Q: What stands out on this face of the target is a lone histidine, the only aromatic residue in a helical patch made mostly of leucines, with lysines around its edge. The target is the large ribosomal subunit protein uL22 from Myxococcota, and the sequence may be one domain of it. The binder is a nanobody. What does the starting interface look like?

Target sequence: MQARALVRGISMSPRKMRVVANLVRNKSVEHAVGLLDLMPKKAAGIISKAIKSAAANAEERSGGDASIDQLRIHTIAVDGGSIAKRWMPRSMGRANRINHRTSHLTVVVTDDE
Starting nanobody sequence: QVQLVESGGGLVQAGGSLRLSCAASRSTVIPELLGWYRQAPGKQRELVADILSNGAIQYADSVKGRFTIARDNAKNTAYLQMNSLKPEDTAVYYCNAIIQLRDIQQLWGQGTQVTVSS

A model of the two together, with the target as the first chain:
């Protein structure tokens, strides 16, 4: 059984998100959350919350039979979102000011196989 | 710059034991994670065991009950005791560390060959 969480529109570049996401690929959910909670990085907090959300979805989908200690990370993927165009309302000149990269995070957990 | 210094490994008969060690040298910062992956010829690198700075441990199912990982944070060193070795444990074993300096770094050792003969 699998369950997932999607987090869209993260105000952080995919590269920065992938550095942290790669650290927890194929780990158990408990171990991944434990590792991420030791890190003072914003990306670690975002990913930890997404993993917890996927685990909560797995528990709900299984009717309470899936426990967090039986779950592992099946997929963790970071995709590039749209580049947020920053229009400065008081400026009609060049729009070459700030490009804000966004990310979409997908976490799939499984009760192992 | 942090280096992973590996030792241990070699040739052993099935049922035997080996102990691997891995030290994160040139750093007083303890790694958040130390552990081992292994890679047999033609296969993907797979997790064997790792241990967090808080003592939490994860083992691959294939090694549970046979392998024991421990760490000495004062020496920034991890140890993998491999007991009841089987020919299918034959692989190159790579030390792995995740360390938070100014940035997160994931480090890999050079690898050490473990060969288990029947």
């Amino acid at each position: 059984m699998q369950a997932r969480a999607l987090v869209r529109g993260i105000s952080m570049s995919p590269r920065k998100m992938r550095v942290v996401a790669n650290l927890v690929r194929n780990k158990s959910v408990e171990h991944a959350v434990g590792l991420l909670d030791l890190m003072p990085k914003k990306a670690a907090g975002i990913i930890s919350k997404a993993i917890k959300s996927a685990a909560a979805n797995a528990e709900e989908r299984s009717g309470g039979d899936a426990s967090i200690d039986q779950l592992r990370i099946h997929t963790i993927a970071v995709d590039g979102g749209s580049i947020a165009k920053r229009w400065m309302p008081r400026s009609m000149g060049r729009a070459n000011r700030i490009n804000h990269r966004t990310s979409h995070l997908t976490v799939v957990v499984t009760d192992d196989e | 710059q942090v280096q992973l210094v590996e030792s241990g490994g070699g040739l052993v008969q099935a049922g035997g034991s080996l102990r691997l060690s891995c030290a994160a040298s040139r750093s007083t910062v303890i790694p958040e994670l130390l552990g081992w992956y292994r890679q047999a010829p033609g296969k993907q690198r797979e997790l064997v065991a790792d241990i967090l700075s808080n003592g939490a441990i994860q083992y691959a199912d294939s090694v549970k009950g046979r392998f024991t990982i421990a760490r000495d944070n004062a020496k920034n060193t991890a140890y993998l005791q491999m007991n009841s070795l089987k020919p299918e444990d034959t692989a190159v074993y790579y030390c792995n560390a995740i360390i938070q300096l100014r940035d997160i770094q994931q480090l890999w050792g050079q690898g050490t060959q473990v060969t288990v003969s029947s």

A: The histidine is the target's His31. Around it lie the target's Leu23, Gly34, Leu35 and Leu38, with Lys27, Ser28, Met39, Pro40 and Lys41 in the loops. The nanobody reaches them with all three CDRs. In CDR2, Asp50 forms a salt bridge with Lys27 and a hydrogen bond to His31, while Leu52 lies across His31 and the leucines. In CDR3, Ile98, Ile104 and Gln106 all meet Leu23. Structures and binding effects alike are model predictions here, not experimental findings. Residues are numbered sequentially along each chain, not by an antibody scheme.

Q: Start with CDR3. The binder's Ile104 rests on the target's Leu23 and Lys41. If we make I104V, do we lose predicted affinity?

A: No, predicted affinity is about the same, so the starting design remains the reference. Val104 still touches Leu23 and Lys41 and also meets Met39. Valine is slightly smaller but just as greasy, which probably explains why the swap is tolerated.

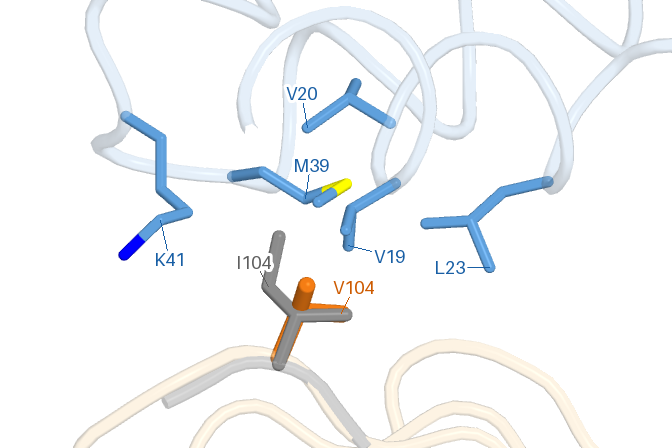
Close-up of I104V, with the old side chain in gray, the new one in orange and the target's Val19, Val20, Leu23, Met39 and Lys41 in blue. Here and below, any dashes link polar atoms that lie close in one sampled model; some don't hold up in repeat predictions, and the text doesn't count them.

Q: In CDR2, the binder's Leu52 covers the target's His31, Gly34, Leu35 and Leu38. Is the L52V variant predicted to be worse at binding than the reference?

A: Yes, far worse, and the reference is unchanged. The model finds no placement for this variant that it trusts, so there are no new contacts to read. Valine is also greasy but shorter, so it may not fill the space leucine occupies among those four residues.

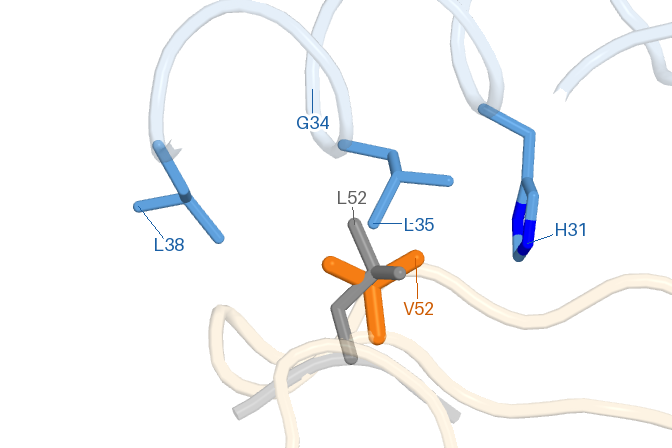
Close-up of L52V beside the target's His31, Gly34, Leu35 and Leu38.

Q: Leu33, in the binder's CDR1, sits against the target's Leu35. Does the L33T variant retain less predicted affinity for the target than the reference?

A: Yes, it is expected to retain less, and the reference stays as it was. The modelled position of Thr33 is too uncertain to give reliable contacts. One possible reason is that threonine places a polar hydroxyl near a greasy leucine, but the contacts cannot confirm it.

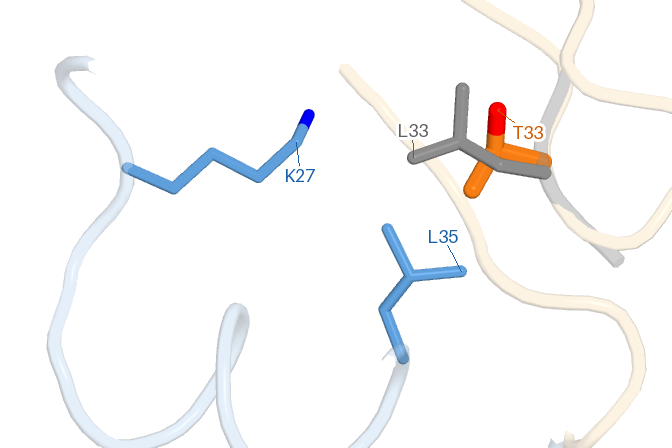
Close-up of L33T, with the target's Lys27 and Leu35 drawn.

Q: The binder's Asp50, in CDR2, pairs its negative charge with the target's Lys27, and it hydrogen-bonds to His31 and rests against it. Would one anticipate the D50K variant to bind the target less well than the reference?

A: Yes, much weaker binding is predicted, and the mutation is not kept. The model offers no dependable pose. The mutation removes the salt bridge and puts a second positive charge where the first one needs a partner, so repulsion from Lys27 is a likely contributor.

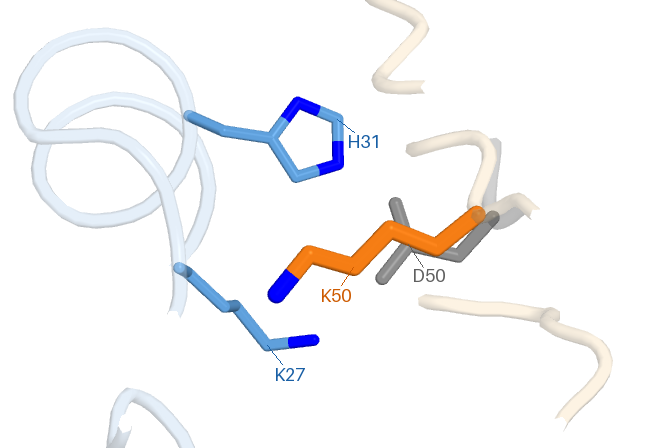
Close-up of D50K, the variant laid onto the earlier design's pose, with the target's Lys27 and His31.

Q: Asn54, also in CDR2, has no steady contact with the target. If we make N54T, do we lose predicted affinity?

A: No, we are predicted to gain it. The N54T variant becomes the new reference. Thr54 now touches the target's Leu38, where asparagine held on to nothing. Threonine is less polar than asparagine and carries a methyl group, which probably suits a leucine neighbor better.

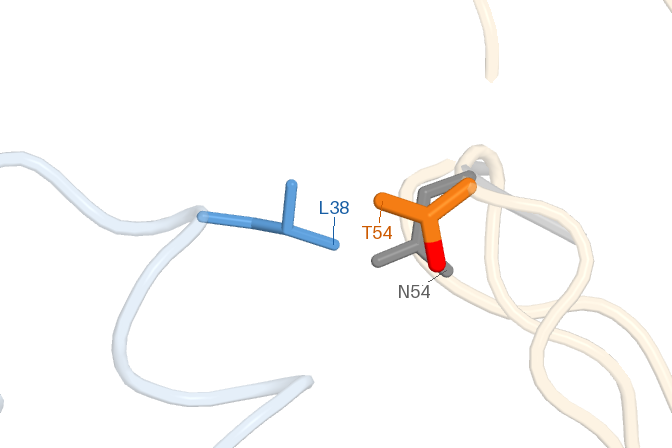
Close-up of N54T beside the target's Leu38.

Q: With Thr54 in place, go back to the binder's Asp50, which bridges to the target's Lys27 and also engages His31. Is the D50H variant predicted to be worse at binding than the reference?

A: Yes, far worse, so Asp50 stays. Again the model cannot settle on a pose. Histidine is polar and can hydrogen-bond, but it lacks aspartate's negative charge. Losing the partner for Lys27 is the likeliest reason.

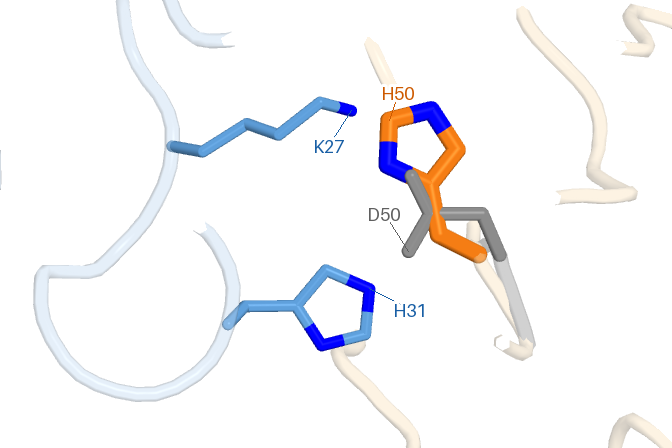
Close-up of D50H, the variant laid onto the earlier design's pose, with the target's Lys27 and His31.

Q: Arg102, in the binder's CDR3, comes only marginally near the target's Lys41. Does the R102T variant retain less predicted affinity for the target than the reference?

A: No, it is predicted to retain about the same, and the reference does not change. Thr102 makes no steady contact with the target. Since arginine was contributing so little contact, there was probably not much to lose.

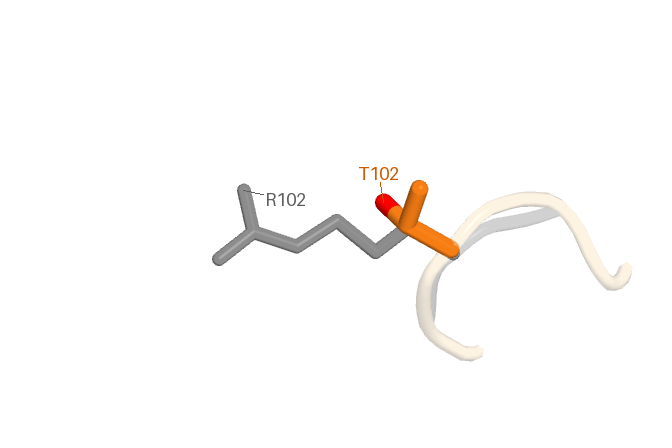
Close-up of R102T, with the old side chain in gray and the new one in orange; no target residue is near enough to be drawn.

Q: The binder's Ile98, in CDR3, is held against the target's Leu23. Would one anticipate the I98R variant to bind the target less well than the reference?

A: Yes, far weaker binding is predicted, and Ile98 is retained. No reliable pose emerges for Arg98. Arginine is long and charged, a poor match for a greasy neighbor such as Leu23, and that mismatch probably accounts for much of the drop.

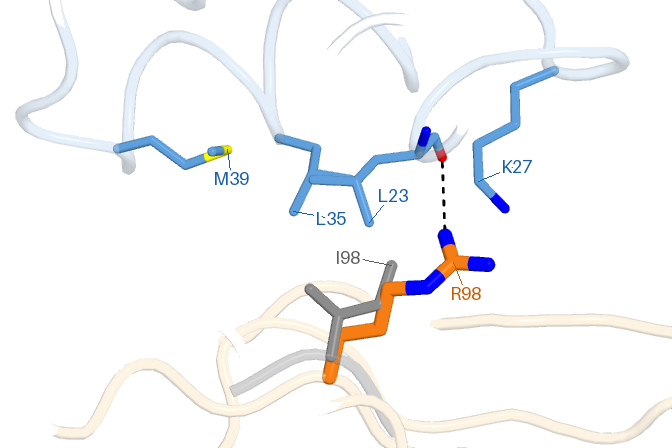
Close-up of I98R, with the target's Leu23, Lys27, Leu35 and Met39.

Q: Gln106, further along CDR3, also lies on the target's Leu23. If we make Q106M, do we lose predicted affinity?

A: No, predicted affinity holds at about the same level, and the reference keeps its glutamine. Met106 touches Leu23 just as glutamine did. The two side chains are similar in length, so the contact survives, but the extra greasiness brings no clear predicted benefit.

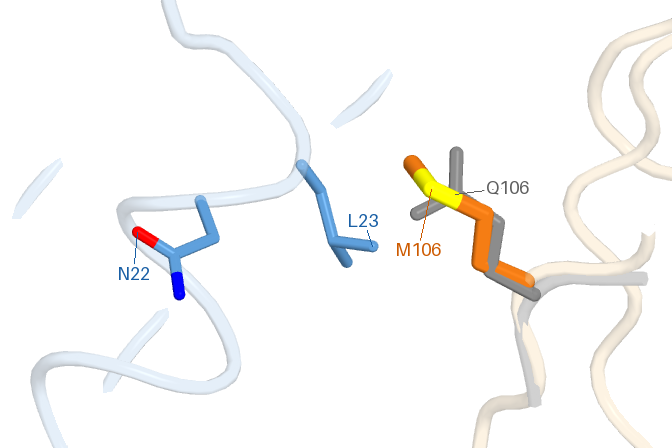
Close-up of Q106M beside the target's Asn22 and Leu23.

Q: Return to CDR1, where the binder's Leu33 sits against the target's Leu35. Is the L33G variant predicted to be worse at binding than the reference?

A: No, the two are predicted to be comparable, and the reference stands. Gly33 has no side chain and makes no steady contact with the target. Losing the touch on Leu35 therefore seems affordable, which suggests that the weaker result for L33T owes something to threonine itself, not just to the missing leucine.

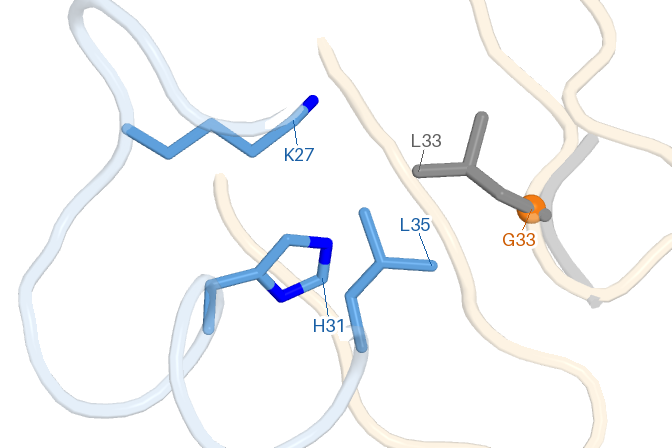
Close-up of L33G, with the target's Lys27, His31 and Leu35.

Q: The binder's Asp50 still holds its salt bridge to the target's Lys27 and its hydrogen bond to His31. Does the D50P variant retain less predicted affinity for the target than the reference?

A: Yes, it is predicted to retain far less, and the reference is unchanged. The model gives no trustworthy pose. Proline has neither a charge for Lys27 nor a polar side chain for His31. Like lysine and histidine before it, it cannot supply the negative charge, which is the simplest shared explanation.

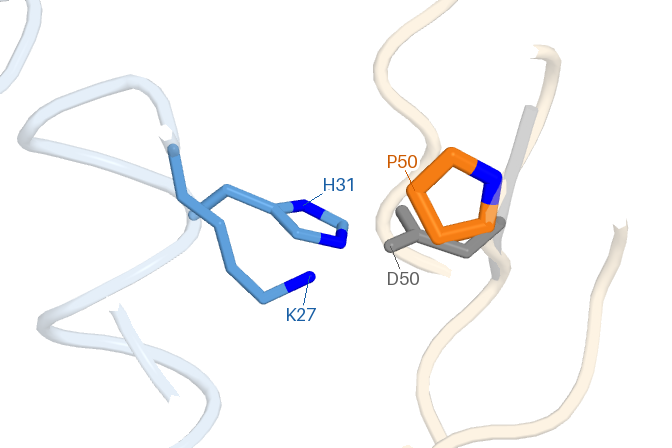
Close-up of D50P, the variant laid onto the earlier design's pose, with the target's Lys27 and His31.

Q: Consider the binder's Ile98 again, resting on the target's Leu23. Would one anticipate the I98N variant to bind the target less well than the reference?

A: Yes, weaker binding is predicted, so Ile98 remains. Asn98 makes only glancing contact with Leu23 and Leu35. Asparagine is polar and has little to offer two leucines, which probably explains the loss.

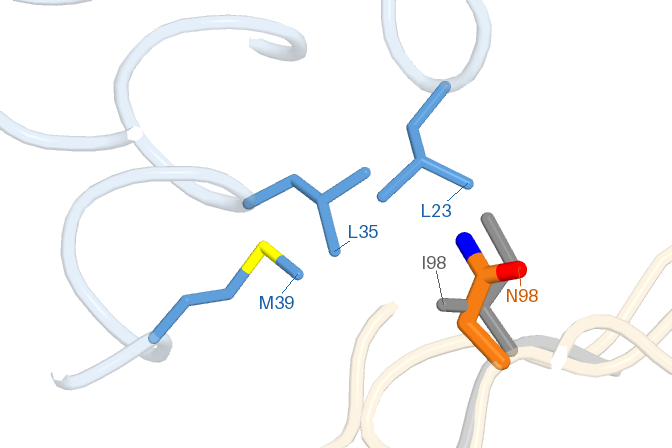
Close-up of I98N, with the target's Leu23, Leu35 and Met39.

Q: At the same binder position, isoleucine can be exchanged for its isomer, leaving the contact with the target's Leu23 to a differently branched side chain. If we make I98L, do we lose predicted affinity?

A: Yes, predicted affinity falls, and the reference keeps isoleucine. Leu98 actually touches both Leu23 and Leu35, but the binder's Gln106 loses its hold on Leu23. Size and greasiness are nearly unchanged, so they cannot explain the drop. Side-chain shape may matter here, though the contacts do not settle it.

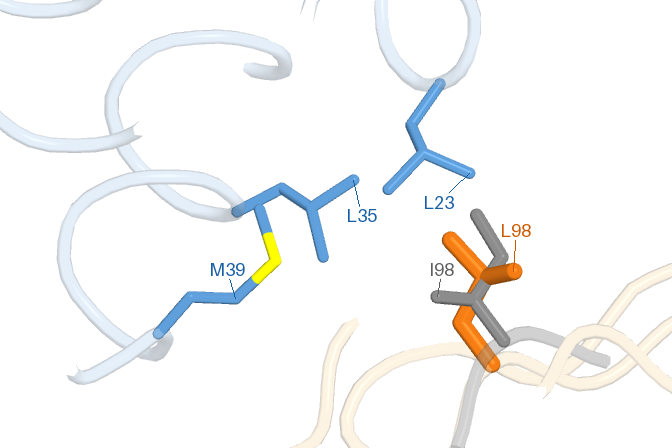
Close-up of I98L beside the target's Leu23, Leu35 and Met39.

Q: Ala56, in the binder's CDR2, just grazes the target's His31. Is the A56M variant predicted to be worse at binding than the reference?

A: No, they are predicted to be comparable, and the mutation is not carried forward. Met56 makes a fuller contact with His31, as its longer side chain would allow. That added contact does not translate into a predicted gain, and the contacts do not show why.

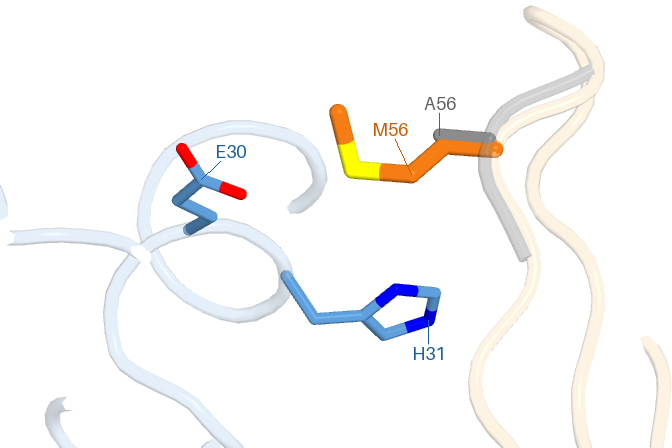
Close-up of A56M, with the target's Glu30 and His31.

Q: Glu32, in the binder's CDR1, leans on the target's Leu38. Does the E32I variant retain less predicted affinity for the target than the reference?

A: No, it is predicted to hold more. The reference now carries N54T/E32I. Ile32 touches Leu35, Leu38 and Met39, where glutamate met only Leu38. Replacing a charged side chain with a greasy one probably suits these greasy neighbors better.

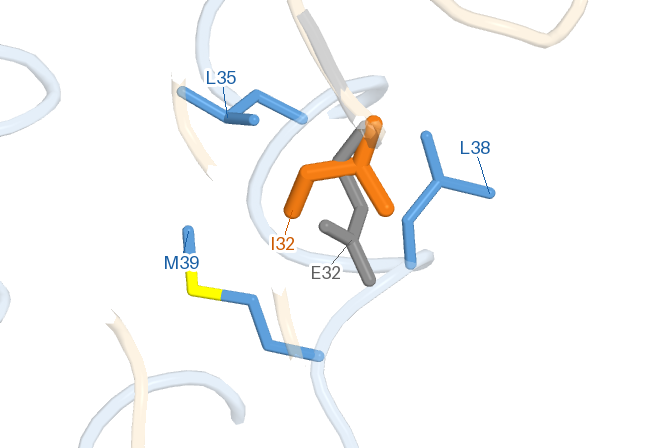
Close-up of E32I beside the target's Leu35, Leu38 and Met39.

Q: The binder's Gln58, in CDR2, touches the target's Lys27 and His31 and hydrogen-bonds to Ser28, both to its side chain and to its backbone. Would one anticipate the Q58L variant to bind the target less well than the reference?

A: No, better binding is predicted, and Q58L joins the reference. Leu58 still rests on Lys27 and His31, but the hydrogen bonds to Ser28 are gone, and Asp50 no longer lies against His31. On contacts alone this looks like a loss, so they do not explain the gain. Leucine's greasier surface may outweigh those bonds.

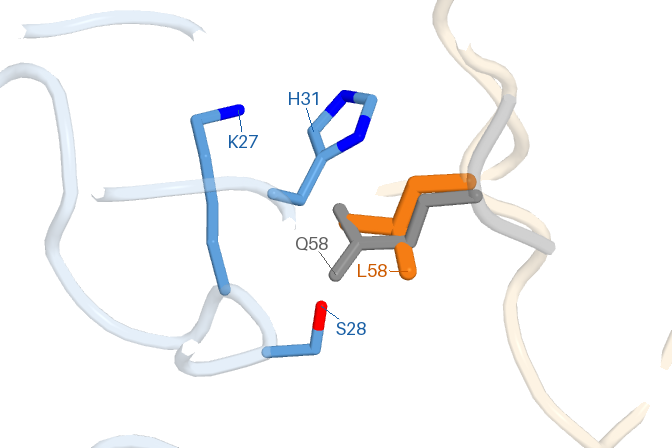
Close-up of Q58L, with the target's Lys27, Ser28 and His31.

Q: Which design comes out best overall, and how does it compare with the start?

A: The N54T/E32I/Q58L variant does, and it is predicted to bind far better than the starting design. Its modelled interface is confident. Asp50 keeps its salt bridge to the target's Lys27 and its hydrogen bond to His31, and Ile98 now reaches both Leu23 and Leu35.

Final nanobody sequence: QVQLVESGGGLVQAGGSLRLSCAASRSTVIPILLGWYRQAPGKQRELVADILSTGAILYADSVKGRFTIARDNAKNTAYLQMNSLKPEDTAVYYCNAIIQLRDIQQLWGQGTQVTVSS

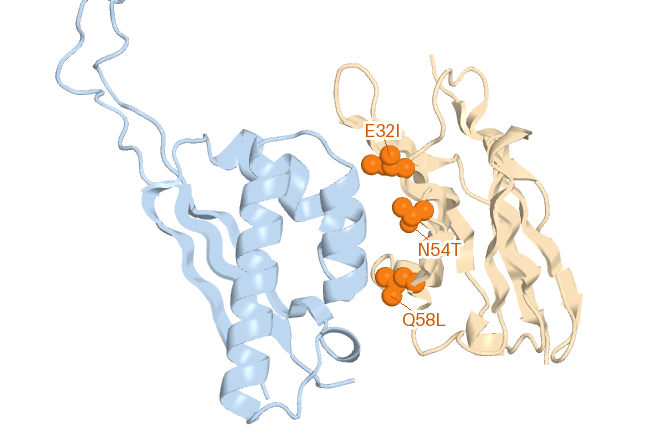
The whole final complex, with the target in pale blue, the binder in pale orange and the side chains that differ from the start as orange spheres.

Q: So what does this target want from a binder?

A: The predictions favor a negative charge facing the target's Lys27 and a well-fitted greasy surface over its leucines. Asp50 supplies the charge, and lysine, histidine and proline all fail badly there; glutamate is untested. Leu52 appears to need its full size, though valine is the only replacement tried. Ile98 is similarly demanding: arginine, asparagine and even leucine are all predicted to be worse.

Around that core, the predictions favor isoleucine at 32, threonine at 54 and leucine at 58. Each gain was seen as a single mutation, but the later ones were tested only on top of the earlier ones, so their size in another background is unknown.

Other positions look more forgiving. Valine at 104, methionine at 106 or 56, and threonine at 102 change little. Position 33 tolerates glycine but not threonine, so its contact with Leu35 seems dispensable while the choice of replacement still matters.

What to avoid is a positive charge facing Lys27, and charged or polar side chains at position 98, against Leu23. Nor should contacts simply be counted: I98L and A56M add some without a predicted gain, while Q58L gives up hydrogen bonds and is still predicted to improve binding.